A minibinder for the transcriptional regulator CynR

The target is CynR, a helix-turn-helix transcriptional regulator from Burkholderiales.

Target sequence: MRFKLRQMEAFRAVMLTGSMNGAAKLLFVSQPAISRLIAHTEQSLGLQLFERDKGKLTPTPEAHRLFQEVGALFDEALRIDELARDLAERPEGALTLCSSPSLALNFVPPVIAQYLELYPNVRLKYHTTLLADMAHELLGRKAELAVSVLPIDHPNLVVEPLATGEMVCILPQGHPLASRPAVGLAELAECRLILYSRNIPFGQLVAAAFQRANVSWTAAVDIVRAELACALVRVGAGVAIVDQFSVGQQGWPGVVTRPLRESIPLSLSLVRSRFERPSRQVQRFVRLIKEHARASLGTGP

Starting binder, 70 residues: MTEEEKRKRLDYLANISDIQAEDNGEDGLRIASMIRNGADIEEVIKEAEAVAENSPAFGKYMVKELRKLL

Modelled complex:
């Protein structure tokens, strides 16, 4: 192997810190040792990774491409190191979950809290991931189970329906529309709108609903996270359309939640790798989240 | 808390106890049966306290949740 791990480590450290001196400090070695390692790396690979431009160290395009793959390698090395610590310290094992970001606000946390009470000796790791990355997370074993708020279709994933939900509108407390049992898209289009960006799937769903209703609209603010919409609505910046899971049953302080007159349905699913049997810890979590979904969502349409 | 909300919460806890039978055997099934048969909540709490001697996490969880319904 011509690109040795020590060379990759030195290269990664220079990319992260922006200097030979910074990399030397990060790795607890001398700056001449880092400079020598980088020079040997460039020679061994036959690539120029850094340019000296007016005394500033500038990565080349080749360095940026290589850094993506070296970064991914070190992320996996760190995951293996964490596994080794978990095996030594947590005899009941570990459970790694991911979910769509909107489900992290209100839907998934109660299940995690319940899981930790019932299985206190299991180490639980939880992070969010976007739909586009979910297959990579599961097939790369960065998570054992995912909870998705959007449809996913992938030949190497098992997808199990969990529940359904809706987009809702949110309004500042005291807003005239808050007195209504439901709010229409045409009424919202007359307000200062805070909407999901059309570049993300939620924004595409909302845009499609306005189009189906034959309602012209303009967003005053584009957001990519529902909590930003909630924060803006709370201070009176406008009204928003968000998924019901981001708001939860109790809502946000100072924010009123109302159903939309037009249905914008959402589908929750459990997603896992087809190549792995669910662990005992995954099976426990699946049973709890199914009952949570039934109890919190099962009385709706 | 309304009587309907209390009933729904009891149904939820019975279902959790059934789920726990995979890990706690007959204790989970017995607690679920007591709830579904309409046993007094304080009687279910006493059973959950006894279960906590051998299944501390499950027993403690059930005691805590059932006490919210008193």
């Amino acid at each position: 192997m011509r690109f040795k791990l020590r060379q990759m480590e030195a290269f990664r450290a220079v990319m992260l810190t922006g200097s030979m001196n910074g990399a030397a400090k990060l790795l607890f070695v001398s700056q001449p040792a880092i400079s020598r390692l980088i020079a040997h790396t460039e020679q061994s690979l036959g690539l120029q990774l850094f340019e000296r431009d007016k005394g500033k160290l500038t990565p080349t395009p080749e360095a940026h491409r290589l850094f993506q793959e070296v970064g991914a390698l070190f992320d996996e090395a760190l995951r293996i190191d964490e596994l080794a610590r978990d095996l030594a310290e947590r005899p009941e094992g570990a459970l790694t979950l991911c979910s769509s970001p909107s489900l992290a606000l209100n839907f998934v946390p109660p299940v995690i809290a319940q899981y930790l009470e019932l299985y206190p000796n299991v180490r639980l790791k939880y992070h969010t991931t976007l739909l586009a990355d979910m297959a990579h997370e599961l097939l790369g074993r960065k998570a054992e189970l995912a909870v998705s708020v959007l449809p996913i279709d992938h030949p190497n994933l098992v997808v199990e329906p969990l529940a359904t939900g809706e987009m809702v509108c949110i309004l500042p407390q005291g807003h005239p529309l808050a007195s209504r049992p439901a709010v229409g898209l045409a009424e919202l289009a007359e307000c200062r709108l805070i909407l999901y960006s059309r570049n993300i799937p939620f924004g595409q769903l909302v845009a499609a609903a306005f189009q189906r209703a034959n309602v012209s609209w303009t967003a005053a603010v584009d957001i990519v996270r529902a909590e930003l919409a909630c924060a803006l609505v709370r201070v009176g910046a406008g009204v928003a359309i968000v998924d019901q899971f981001s708001v939860g049953q109790q809502g946000w302080p100072g924010v009123v939640t109302r159903p939309l007159r037009e249905s914008i349905p959402l589908s929750l699913s459990l997603v896992r790798s087809r190549f792995e049997r669910p662990s005992r810890q995954v099976q426990r979590f699946v049973r709890l989240i199914k009952e949570h979904a039934r109890a919190s969502l099962g009385t709706g349409p | 808390m309304t009587e309907e909300e209390k009933r729904k919460r009891l149904d939820y806890l019975a279902n959790i106890s059934d789920i726990q039978a995979e890990d706690n055997g007959e204790d989970g099934l017995r607690i679920a049966s007591m709830i579904r048969n309409g046993a007094d909540i304080e009687e279910v709490i006493k059973e959950a306290e006894a279960v906590a001697e051998n299944s501390p996490a499950f027993g403690k969880y059930m005691v805590k949740e059932l006490r919210k319904l008193l």

The site on CynR has two parts. One is a helix carrying Gln114, Glu117 and Leu118, which runs into a loop at Tyr119 and Pro120. The other is a highly charged helical stretch presenting Arg284, Arg287, Leu288, Glu291, Arg294 and Ala295. The binder's first helix spans both parts, while its fourth helix lies against the Gln114 to Pro120 segment.

All structures here are predictions, and every statement about binding is inferred from them rather than measured. Each mutant is made from, and compared with, the best design so far, called the reference.

1. Glu22→Phe/Tyr61→Leu is predicted to weaken binding greatly. In the starting binder, Glu22 rests against the target's Arg287, while Tyr61 hydrogen-bonds to the target's Gln114 and lies across Gln114, Glu117 and Leu118. The mutant cannot be placed reliably on CynR, so its contacts are unknown. Losing an acid beside an arginine could hurt, as could losing the tyrosine's ring and hydroxyl, but the paired swaps cannot be separated.

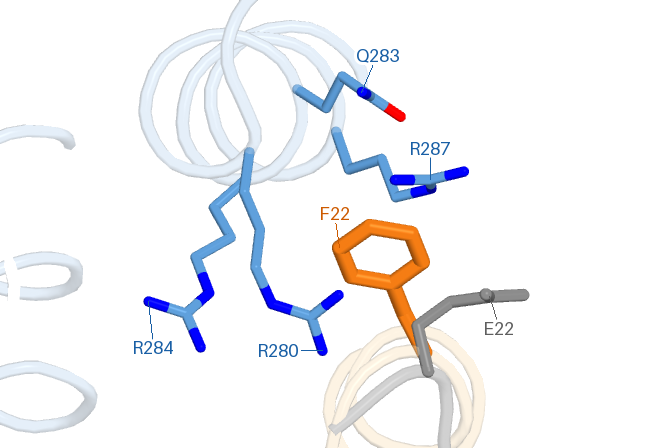
Glu22→Phe, with the old side chain in gray, the new one in orange, and the target's Arg280, Gln283, Arg284 and Arg287 in blue. Dashes in these pictures mark polar contacts in a single prediction; the description keeps to bonds found in a majority of the models.

2. Ile19→Leu/Lys64→Asp underperforms the reference in silico. The binder's Ile19, on helix 1, sits against CynR's Arg287 and Glu291, and Lys64, on helix 4, forms a salt bridge with CynR's Glu117. No dependable binding mode emerges for the mutant. Leucine keeps the hydrophobic character but changes the shape, while aspartate would set a negative charge near Glu117. Either might account for the loss.

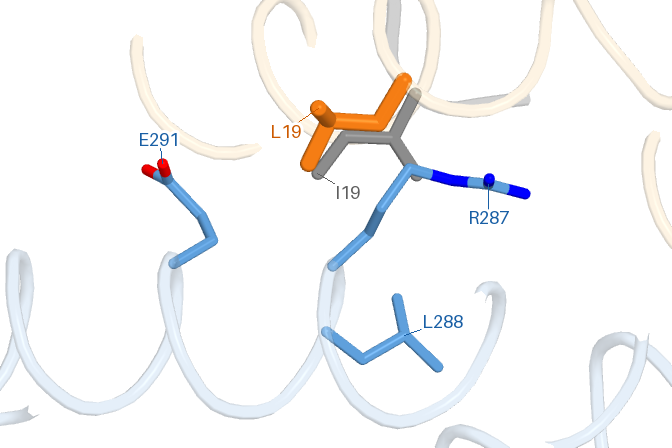
Ile19→Leu beside the target's Arg287, Leu288 and Glu291.

3. Asn15→His/Ala57→Trp brings a large predicted loss. Asn15, on binder helix 1, touches and hydrogen-bonds to the target's Glu291, and Ala57, on helix 4, fits against the target's Leu118 and Pro120. The mutant's position is uncertain. Histidine may miss the asparagine's hydrogen-bond geometry, and tryptophan may be too large for a spot occupied by a methyl group.

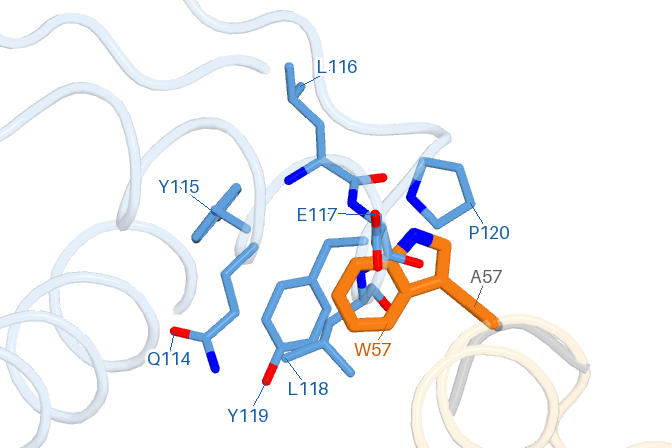
Ala57→Trp, overlaid on the reference pose, with target residues Gln114 through Pro120.

4. With Asp23→Asn, the design is expected to be a much weaker binder. Asp23, on helix 1, makes salt bridges to CynR's Arg280 and Arg284, and both contacts and hydrogen-bonds to its Tyr119. Asparagine is nearly the same size and can still form hydrogen bonds, yet the mutant finds no convincing placement. That suggests the negative charge itself matters here.

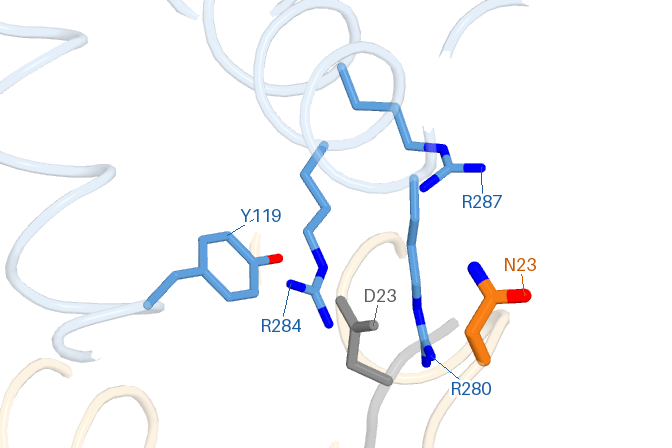
Asp23→Asn, overlaid on the reference pose, near the target's Tyr119, Arg280, Arg284 and Arg287.

5. Gln20→Met is predicted to strengthen binding. The glutamine, on helix 1, leans on the target's Leu118 and hydrogen-bonds to its Tyr119. Methionine gives up that bond and packs against both residues. A flexible, nonpolar side chain probably suits this leucine and aromatic ring better than an amide, which is costly to take out of water. This mutant becomes the reference.

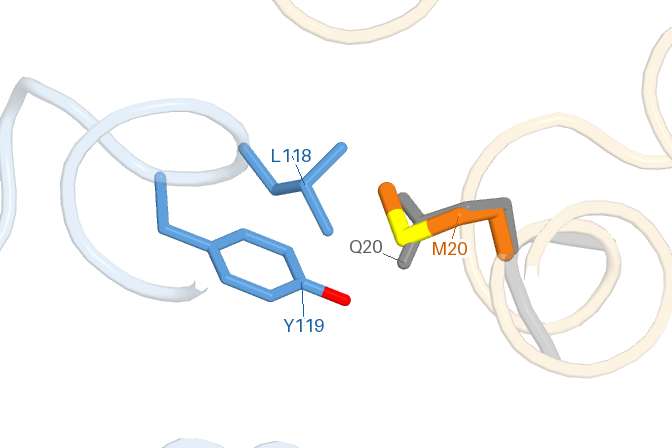
Gln20→Met with the target's Leu118 and Tyr119.

6. Asp23→Met underperforms by a wide margin in silico. In the current reference, Asp23 pairs with the target's Arg284 and retains its hydrogen bond and packing with Tyr119. The mutant has no well-defined complex. Methionine could in principle lie against the tyrosine, but it cannot make the salt bridge. As with asparagine, the likeliest cause is the missing carboxylate.

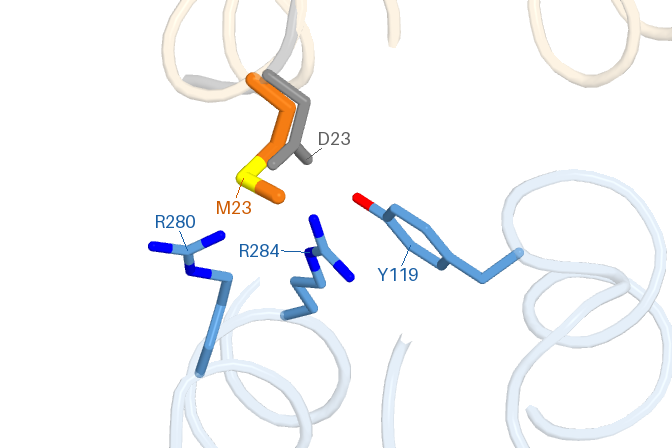
Asp23→Met, overlaid on the reference pose, with the target's Tyr119, Arg280 and Arg284.

7. Ile16→Trp/Phe58→Asp is predicted to weaken binding sharply. In the reference, Ile16 on helix 1 contacts CynR's Glu291, while Phe58 on helix 4 only grazes CynR's Leu118. The mutant's contacts cannot be read with confidence. Tryptophan might crowd the interface, and a charge in place of phenylalanine might disturb the binder's own packing, but neither effect is isolated.

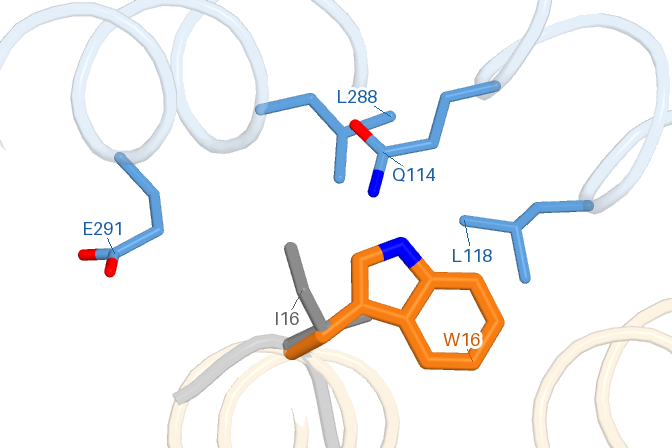
Ile16→Trp, overlaid on the reference pose, among the target's Gln114, Leu118, Leu288 and Glu291.

8. For Asp11→Met/Ile16→Glu, the result is a large predicted loss. The binder's Asp11, on helix 1, forms a salt bridge with the target's Arg294, which methionine cannot keep. Glutamate at position 16 would put an acid where isoleucine meets the target's Glu291. Both changes look electrostatically unfavorable, although there is no trustworthy model of the mutant complex to check this against.

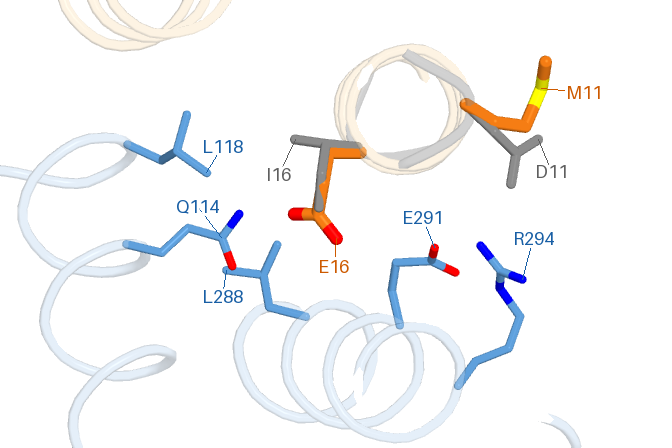
Ile16→Glu and Asp11→Met, overlaid on the reference pose, with the target's Gln114, Leu118, Leu288, Glu291 and Arg294.

9. The Tyr61→Phe mutant is expected to be a weaker binder. The ring still covers the target's Glu117 and Leu118, but both the hydrogen bond and the packing with Gln114 disappear. A new contact between binder Ile19 and target Leu288 evidently does not compensate. Since the swap removes only a hydroxyl, that group's link to Gln114 appears to be useful.

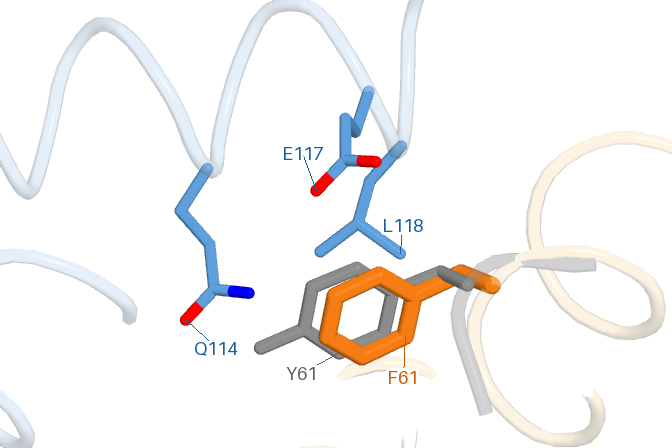
Tyr61→Phe beside the target's Gln114, Glu117 and Leu118.

10. Tyr12→His/Asp18→Glu outperforms the reference in silico. Both swaps are on helix 1. Tyr12 hydrogen-bonds to CynR's Gln114 and rests on its Glu291 and Ala295. Histidine preserves that packing and hydrogen-bonds to Glu291 instead, whereas position 18 has no persistent target contact with either acid. The bond to a charged partner is a plausible source of the gain, but histidine is never tested alone. Both swaps are carried forward.

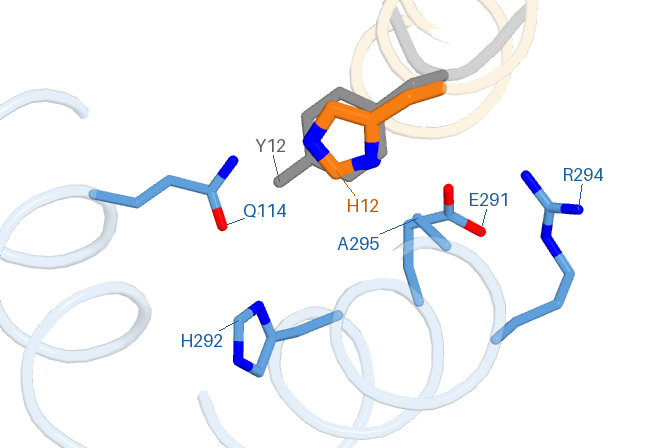
Tyr12→His with the target's Gln114, Glu291, His292, Arg294 and Ala295.

11. Glu22→Lys/Phe58→Ile is predicted to weaken binding substantially. Lysine still lies against the target's Arg287, but now brings a positive charge next to it. Isoleucine, like the phenylalanine, only brushes the target's Leu118, and binder Ala57 loses its contact with target Pro120. Charge repulsion is a natural explanation, though altered packing around helix 4 could contribute too.

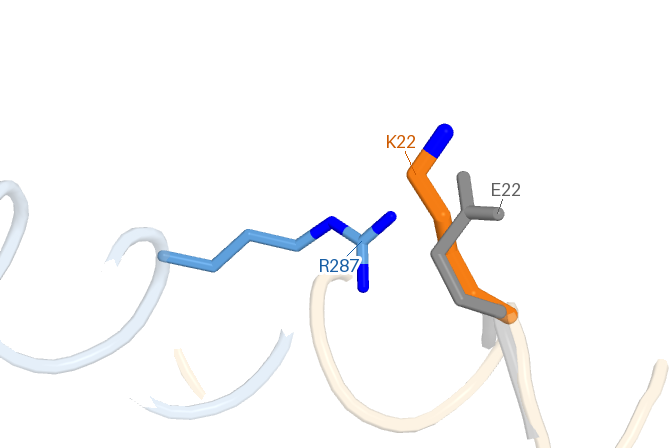
Glu22→Lys next to the target's Arg287.

12. Gly28→Ala/Glu53→Lys yields a predicted gain. Position 28 is on binder helix 2 and position 53 on helix 3, and neither makes a lasting contact with CynR before or after, so the contacts do not explain the result. Alanine generally favors a helix more than glycine does and might steady the fold, but that is conjecture. Both swaps join the reference.

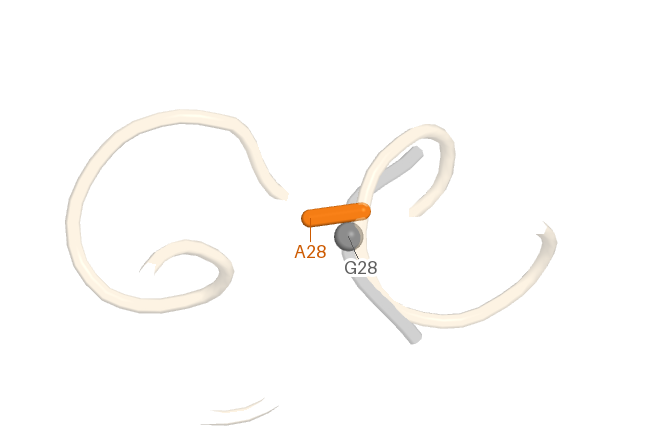
Gly28→Ala, with no target residue near enough to be drawn.

13. Tyr61→Met underperforms heavily in silico. Methionine keeps contact with the target's Glu117 and Leu118 but, like phenylalanine, loses Gln114. Elsewhere, binder Ile16 now reaches Gln114 and binder Phe58 settles against Leu118, without rescuing the design. Taken with the milder loss for phenylalanine, albeit on an earlier reference, this suggests that both the ring and the hydroxyl contribute.

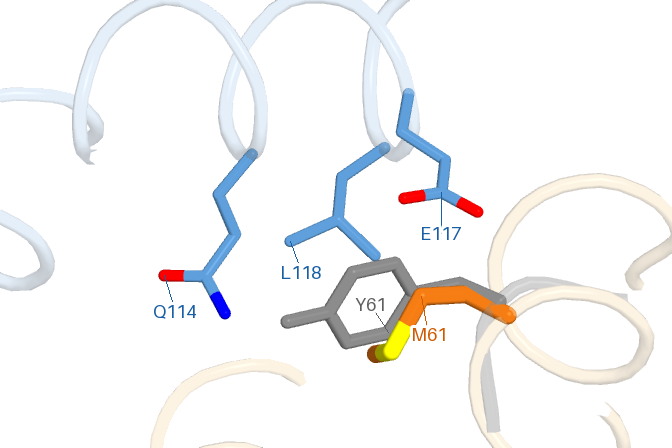
Tyr61→Met with the target's Gln114, Glu117 and Leu118.

14. Ala57→Gly gives a predicted loss. Alanine nestles against CynR's Leu118 and Pro120, whereas glycine merely skims Glu117 and Leu118 and no longer meets the proline. The methyl group probably fills a small space at the interface, and glycine may also loosen helix 4.

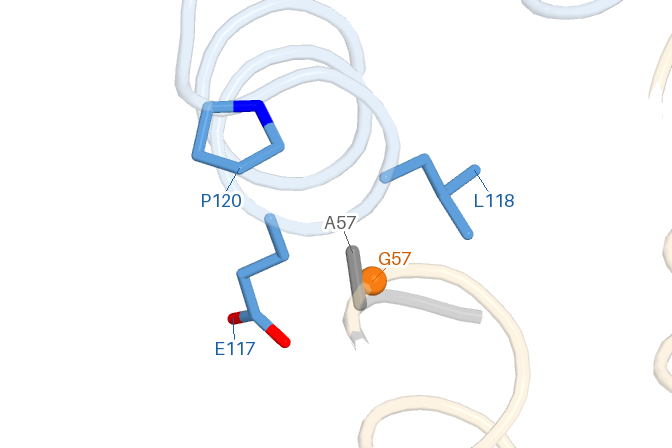
Ala57→Gly near the target's Glu117, Leu118 and Pro120.

15. Ala57→Thr/Phe58→Trp is expected to make a far weaker binder. Threonine keeps the contact with the target's Pro120 but loses Leu118, which tryptophan, for all its size, hardly reaches. On helix 1, Ile16 no longer packs against target Glu291, nor Asp23 against target Tyr119. Added bulk on helix 4 may shift how the whole binder sits, though either swap could be responsible.

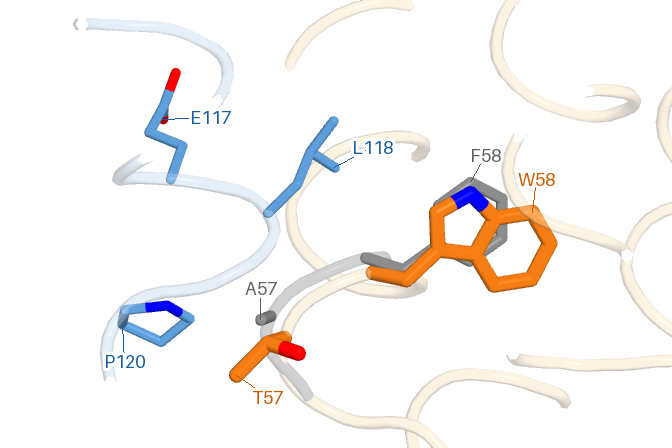
Ala57→Thr and Phe58→Trp with the target's Glu117, Leu118 and Pro120.

The best design is mutant 12, which carries Tyr12→His/Asp18→Glu/Gln20→Met/Gly28→Ala/Glu53→Lys. It far outperforms the starting binder in silico, and its interface is predicted with confidence.

Final sequence: MTEEEKRKRLDHLANISEIMAEDNGEDALRIASMIRNGADIEEVIKEAEAVAKNSPAFGKYMVKELRKLL

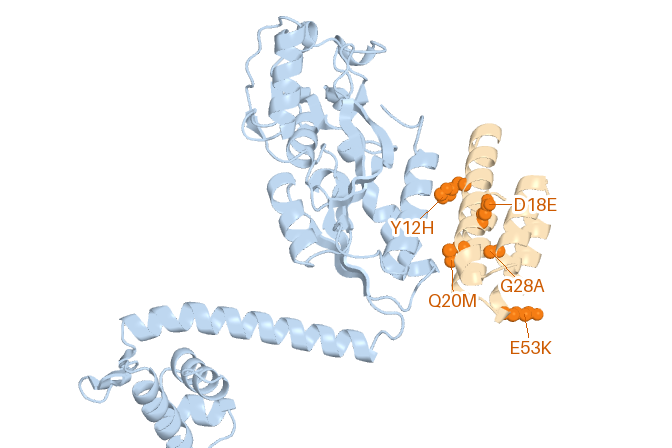
The final complex, with CynR in pale blue, the binder in pale orange, and side chains that differ from the start as orange spheres.

Against CynR, the predictions favor a first helix that answers the target's arginines with acids. The clearest case is binder Asp23, which engages Arg284 and Tyr119. Asp11 opposite Arg294 and Glu22 beside Arg287 fit the pattern, though they are changed only in double mutants. The target's Glu291 is met by hydrogen bonds from binder His12 and Asn15 and by packing from Ile16 and Ile19.

Around the target's Leu118, Tyr119 and Pro120, the predictions favor closely fitted nonpolar side chains: methionine at binder position 20 and alanine at 57. Position 61 does best as tyrosine, which covers the target's Glu117 and Leu118 while bonding to Gln114, and binder Lys64 supplies a countercharge for Glu117. The models argue against neutralizing Asp23, replacing Tyr61 or trimming Ala57 to glycine. Less directly, they also discourage extra bulk at positions 57 and 58, and new like charges beside the target's Arg287, Glu291 or Glu117.